# An antibody against the helical face of an Mrr-like domain

A tyrosine stood out from a helix in this site, and several antibody side chains gathered around it. The target was a restriction system protein with an Mrr-like N-terminal domain, and the binder was an antibody Fv. Structures and changes in binding alike came from a computer model, and none was measured.

The target sequence: MPQRPSNREMKALYHLGEANVLGPDDFKDIGEKVFTGMLKKKWVEEVEPGKFRTTEKGRVIHDEEVWFAGRSKR

The starting antibody: VH: QVQLVESGGGLVKPGGSLRLSCAASGFTFSNVWMNWVRQAPGKGLEWVGRIRSKANGGTTDHAAPVKGRFAISRDDSENTLYLQMNSLKTEDTAVYYCTTLATYPGFGSPGVRGVWGQGTMVTVSS VL: DIQMTQSPSSLSASVGDRVTITCRAGQSIRFYLNWYQQKPGKAPKLLIYAADNLQSGVPSRFSGSGSGTDFTLTISSLQREDFATYYCQQDYGNPSFGGGTKVEIK

Numbering ran sequentially along each chain. Antibody residues are marked heavy or light, and all others belong to the target. That tyrosine was Y14. Each round made swaps in the template, the best design so far, and they were carried forward only if it was replaced.

## The aromatics around Y14

Round 1 combined heavy F107L with light F31G, Y32P and Y92R. Heavy F107 had rested on R59, and light F31 on M10, K11 and Y14. Light Y32 had covered Y14 and V66 and hydrogen-bonded to H62, while light Y92 had bonded to E65 and touched V66. Predicted affinity fell sharply, and the model could not place the antibody reliably. Losing so many aromatic rings probably stripped away too much contact surface.

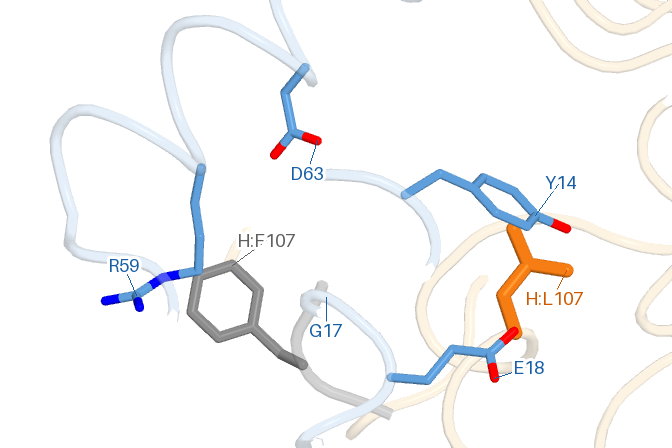
Heavy F107L overlaid on the earlier pose near R59 and E18, with the old side chain gray, the new one orange and target residues blue. Only one of the repeated predictions is pictured each time, with dashes for its possible hydrogen bonds; the description keeps to bonds found in a majority of the models.

Round 2 paired light R30G with light Y32F. The arginine had lain along N7 and M10, hydrogen-bonded to N7 and the P5 backbone, and formed a salt bridge with E65, despite the like charge of R4 nearby. The variant was predicted to bind far more weakly. No dependable pose emerged, but glycine could replace none of those side-chain contacts, and phenylalanine lacked a hydroxyl for H62.

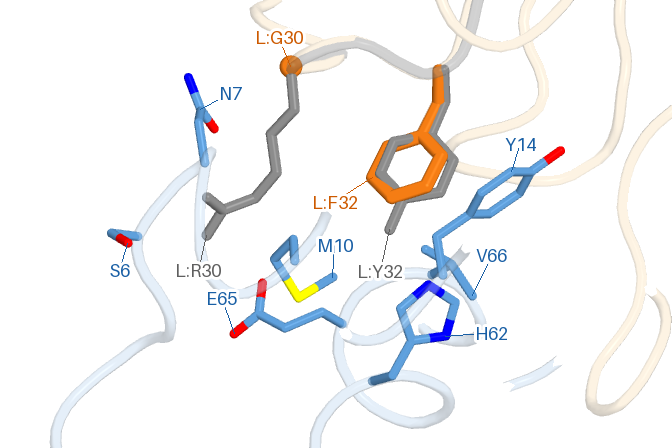
Light R30G and Y32F overlaid on the earlier pose, beside N7, Y14, H62 and E65.

Round 3 changed the same positions with light R30K and Y32L, adding heavy R52K and light G93D. Heavy R52 had grazed W67, and light G93 had skimmed V66 and A69. By the model, this design was much less likely to bind, and its position was uncertain. Lysine kept the charge but perhaps missed arginine's spread of hydrogen bonds, though any of the swaps could have contributed.

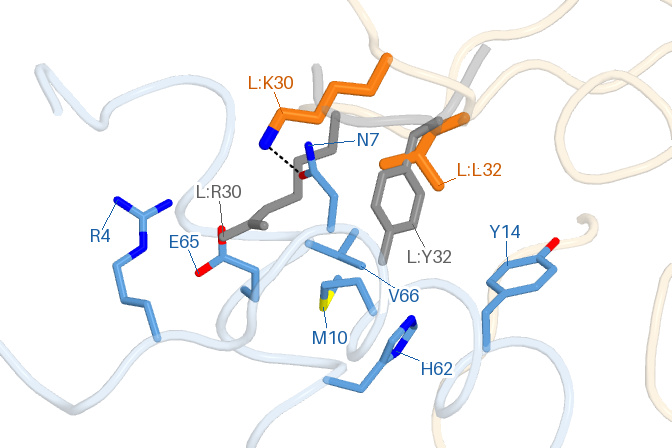
Light R30K and Y32L with N7, Y14, H62 and E65.

## The heavy loops and the light-chain contacts

Round 4 tried heavy R52K again, with heavy P110N, where the proline had brushed E18. Predicted affinity stayed about level, so the template stood. The lysine settled against W67 and the asparagine just reached A19. Both positions seemed peripheral in this pose, which made R52K an unlikely culprit in round 3.

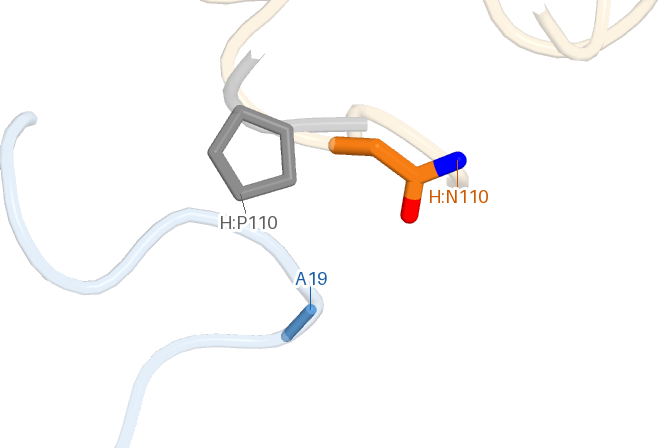
Heavy P110N beside A19, with the old binder overlaid on the new pose.

Round 5 brought heavy F107Q and R113K with light F31Y and N94I. Besides the phenylalanines on R59 and the Y14 helix, it altered heavy R113's salt bridge to E18; light N94 had no lasting partner. The result was expected to be a much weaker binder, with no settled pose. An added hydroxyl at light 31 may have suited its snug patch poorly, but the heavy swaps could also explain the loss.

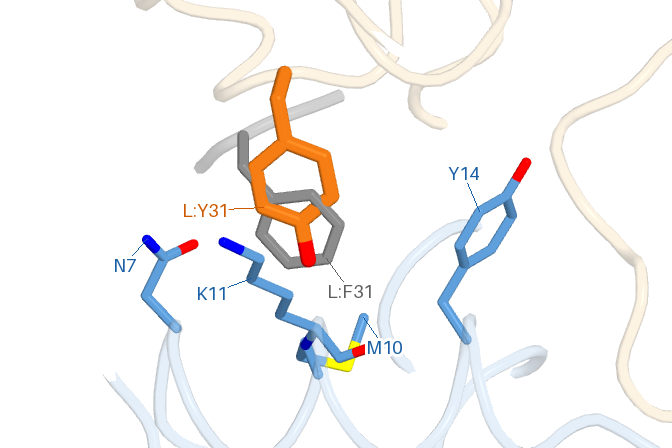
Light F31Y against N7, M10, K11 and Y14.

In round 6, light Y32F and Y92N changed the tyrosines that bonded to H62 and E65 and shared V66. Predicted affinity dropped steeply, leaving no trustworthy structure. Tyrosine offers a broad ring with a polar tip, and this mixed surface plausibly needed both.

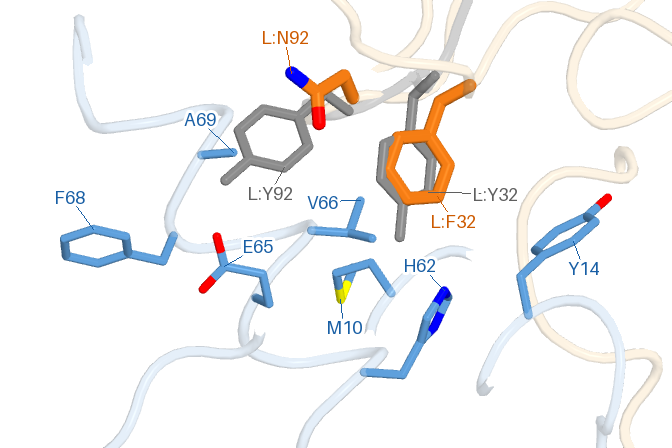
Light Y32F and Y92N near Y14, H62, E65 and V66.

Round 7 took light Y32N, at the contact with Y14, H62 and V66, and light N53T, which changed a glancing contact with H15. The model rated binding far less likely and found no clear placement. Because light N53 did so little, suspicion fell mainly on the missing ring.

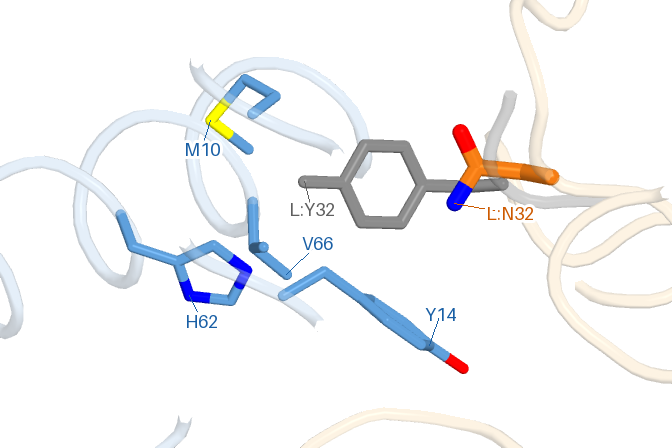
Light Y32N among M10, Y14, H62 and V66.

Round 8 made light F31Y, Y32H, Y49I and A50G, all at residues touching Y14. This antibody was predicted to bind much more weakly. It had no reliable pose, and the likeliest reading was that the cradle around Y14 had been disturbed from several sides.

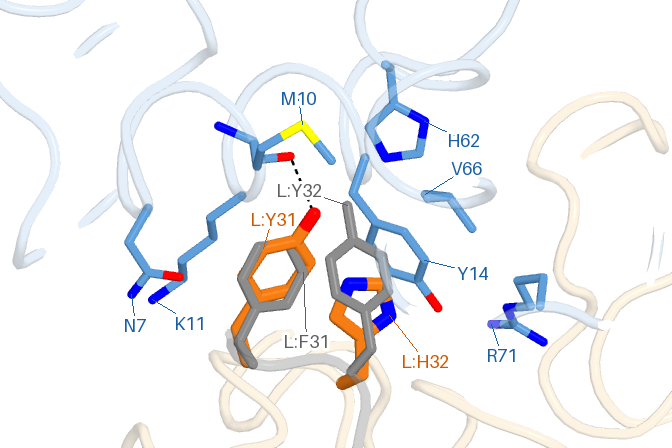
Light F31Y and Y32H around M10, K11, Y14 and H62.

## The rim near H15 and E18

Round 9 joined heavy T59G, at a position with no steady contact, to light N53Q, at the edge of H15. Predicted affinity hardly moved, and the template was retained. The longer glutamine lay against H15 while the glycine stayed clear of the target, so extra contact at this rim apparently added little.

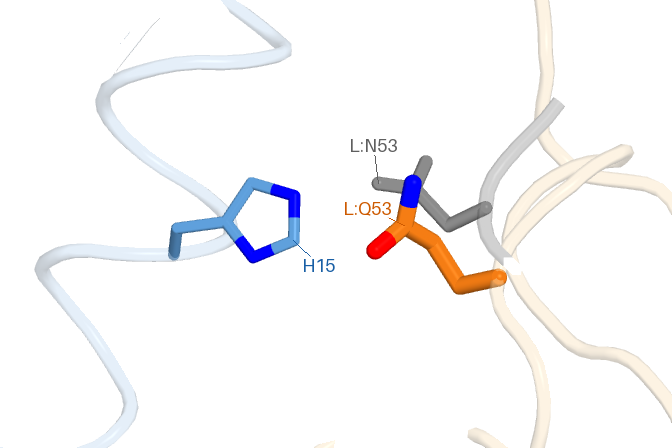
Light N53Q next to H15.

Round 10 introduced heavy R50I, N56A and F107Y with light Q27L. Heavy N56 had hydrogen-bonded to D63 and heavy F107 had leaned on R59; the other two had no stable partners. Predicted affinity rose, and this design became the template.

The pose shifted. Heavy I50 met F68, and heavy Y107 lay against E18 and hydrogen-bonded to it, while heavy A56 and light L27 made no steady contact. Heavy W33 reached A69, heavy R52 bonded to the F68 backbone, and light Y92 gave up its earlier E65 bond while gaining a backbone bond with W67. A greasy side chain by F68 and a hydroxyl by E18 both made chemical sense, but no swap was tested alone.

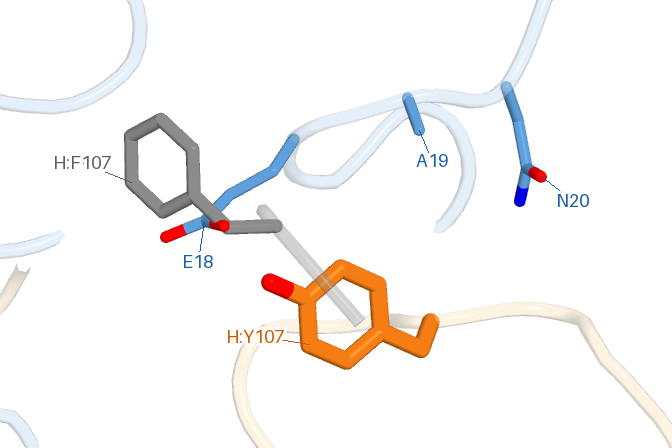
Heavy F107Y near E18, A19 and N20, with the old binder overlaid on the new pose.

## The patch between Y14 and H62

Round 11 applied light F31Y and Y32V. The phenylalanine still covered M10, K11 and Y14, and the tyrosine still spanned Y14, H62 and V66. The pair was expected to make a far weaker binder, and the model found no convincing pose. Valine was presumably too short for that span and could not bond to H62.

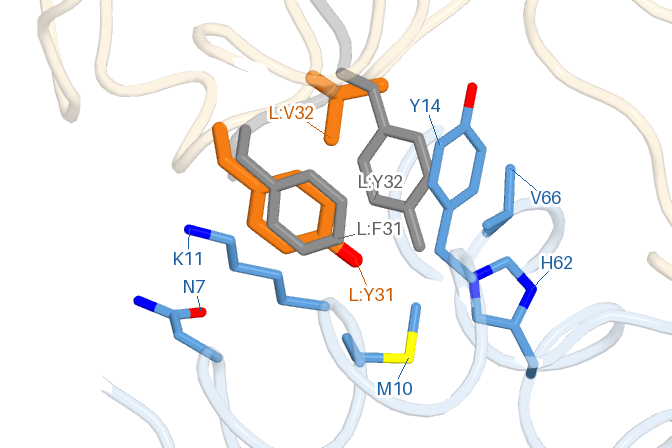
Light F31Y and Y32V with M10, Y14, H62 and V66.

Round 12 combined heavy A102T and Y104R with light Y32W and Y49E. Heavy A102 had grazed Y14, and heavy Y104 had bonded to H62 and D63 while touching A69. Light Y32 had also bonded to H62, and light Y49 now rested on H15. Predicted affinity plunged, and the placement became unreliable. Both tyrosines bonding to H62 were gone, and even tryptophan's large ring evidently could not make up for the changes.

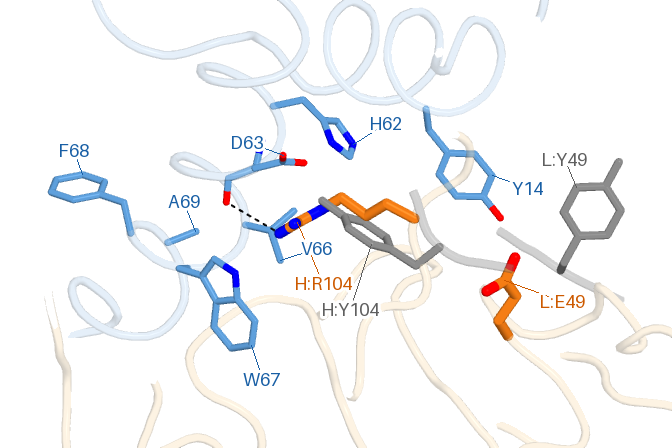
Heavy Y104R and light Y49E with Y14, H62, D63 and A69.

Round 13 used heavy Y107N and light Y49Q, replacing the tyrosines at E18 and H15. The design was predicted to bind far more weakly. The asparagine lost E18, although the glutamine touched both Y14 and H15. Light R30 also let go of P5 and M10, suggesting that these outer rings helped seat the whole antibody.

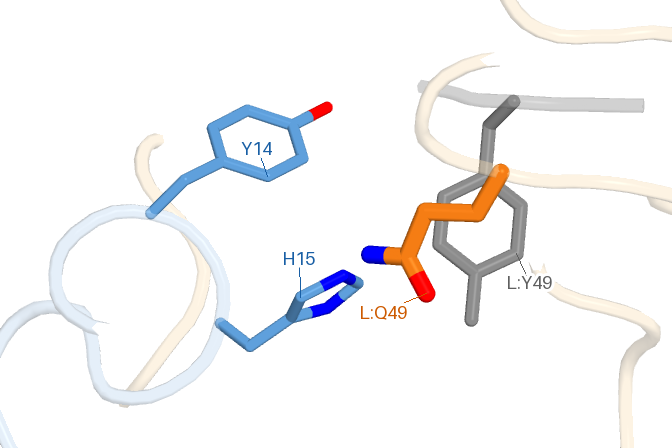
Light Y49Q beside Y14 and H15.

## The N7 corner and the surface around W67

Round 14 paired heavy P105V, where proline had skimmed Y14 and G17, with light R30G, at the network joining P5, N7, M10 and E65. By the model, binding became much less likely. Neither new residue held the target, and a fresh contact between heavy Y104 and Y14 did not compensate. The lost arginine network was the probable cause, though proline may also have braced its loop.

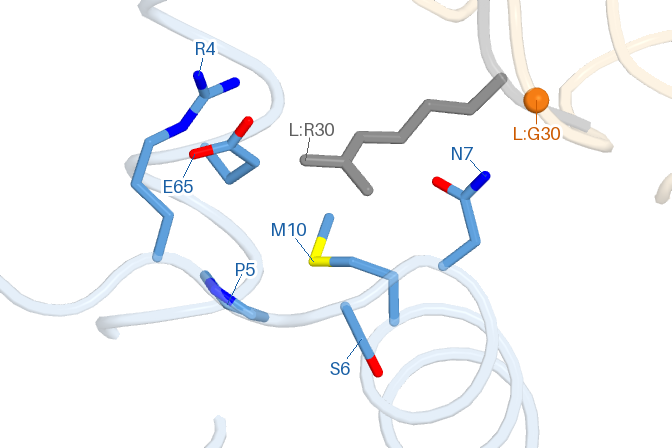
Light R30G near P5, N7, M10 and E65.

Round 15 made heavy W33I with light R30N, D91R and N94H. Beyond light R30's network, these positions had touched A69, F68 and W67, respectively. Predicted affinity fell a long way, with no credible pose to inspect. Asparagine lacked the charge and reach for E65, and a bulky arginine at light 91 may have crowded F68.

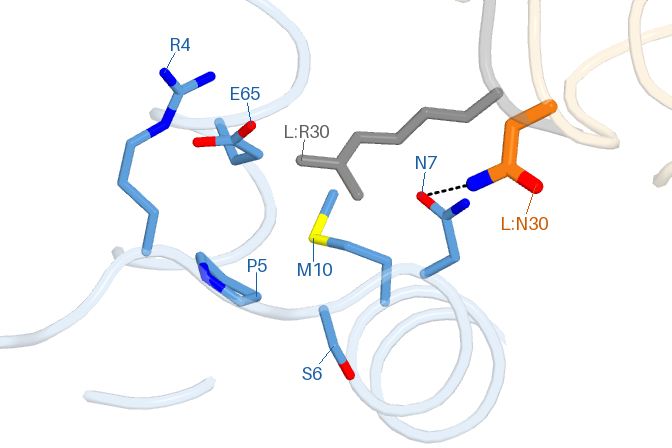
Light R30N facing P5, N7, M10 and E65.

Round 16 tried heavy R52F and light G93N. The arginine had bonded to the backbone of F68 and A69, and the glycine had brushed W67 and F68. This variant was expected to be a weaker binder. In a shifted pose, the phenylalanine met F68 and the asparagine met W67, but hydrogen bonds from heavy Y104 to D63 and from light Y92 to the F68 backbone disappeared. The added bulk may have displaced those neighbors.

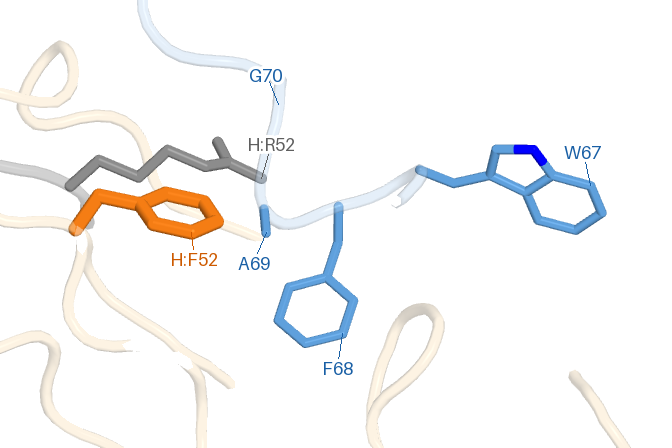
Heavy R52F by W67, F68 and A69.

Round 17 put heavy N35F, at a faint contact with F68, together with light F31G, on M10, K11 and Y14. The model predicted far weaker binding and could not settle on a pose. Glycine probably left that helix uncovered, although the new heavy-chain ring might also have fitted badly.

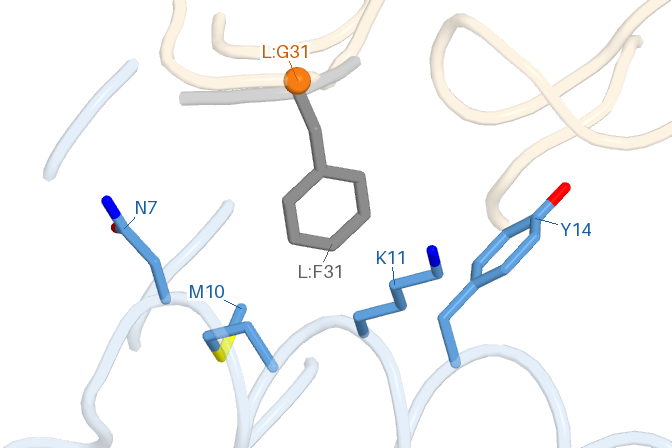
Light F31G opposite M10, K11 and Y14.

Round 18 combined heavy R52N with light D91S. The arginine had held the backbone of F68 and A69, and the aspartate had sat against F68. Predicted affinity rose greatly, and the variant became the template.

The pose shifted again. Heavy N52 lay against W67, light S91 just touched V66, and heavy W33 moved from A69 onto D63 and W67. Heavy N31 gained a hydrogen bond to E18, while light Y92 lost backbone bonds to E65 and W67. Smaller, uncharged residues may have let W67 nestle into the heavy chain, but the credit belonged to the pair.

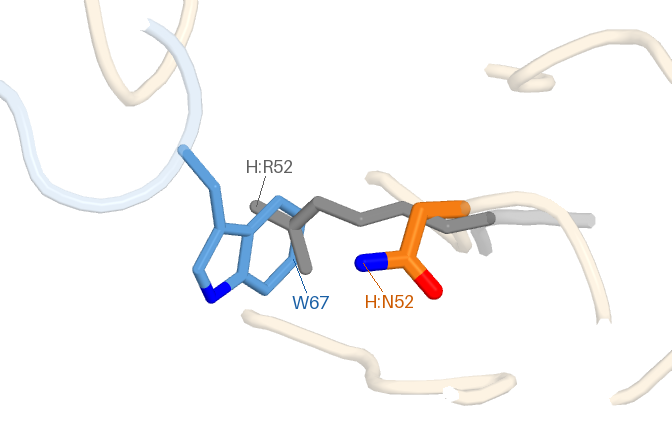
Heavy R52N beside W67, with the old binder overlaid on the new pose.

## The whole interface

The round 18 design was the best overall, carrying heavy R50I, R52N, N56A and F107Y with light Q27L and D91S. Its interface was modelled with confidence, and it was predicted to bind far more tightly than the start.

Its sequence: VH: QVQLVESGGGLVKPGGSLRLSCAASGFTFSNVWMNWVRQAPGKGLEWVGIINSKAAGGTTDHAAPVKGRFAISRDDSENTLYLQMNSLKTEDTAVYYCTTLATYPGYGSPGVRGVWGQGTMVTVSS VL: DIQMTQSPSSLSASVGDRVTITCRAGLSIRFYLNWYQQKPGKAPKLLIYAADNLQSGVPSRFSGSGSGTDFTLTISSLQREDFATYYCQQSYGNPSFGGGTKVEIK

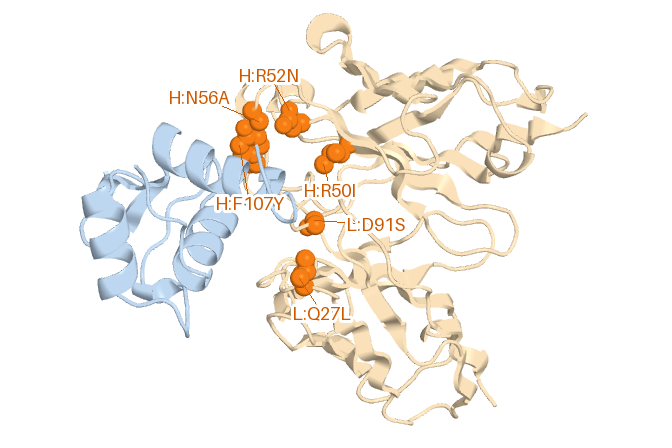
The final complex, with the target pale blue, the binder pale orange and side chains changed from the start as orange spheres.

The predictions favored a cradle for Y14, built from aromatic light F31, Y32 and Y49 and small light A50. They favored tyrosines at light 32, light 92 and heavy 104, offering rings to the helix and hydrogen bonds to H62, E65 and D63, respectively. Arginine at light 30 tied P5 and N7 to E65. W67 was best served by heavy W33 and I50, with compact, neutral residues at heavy 52 and light 91. Polar partners suited the edges, with heavy N31 at E18 and heavy D61 at R71.

The predictions argued against replacing light R30, F31 or Y32, even conservatively: every design that did so fared far worse, though always alongside other swaps. They also discouraged added bulk around W67 and F68, and gave little reason to chase extra contact at H15.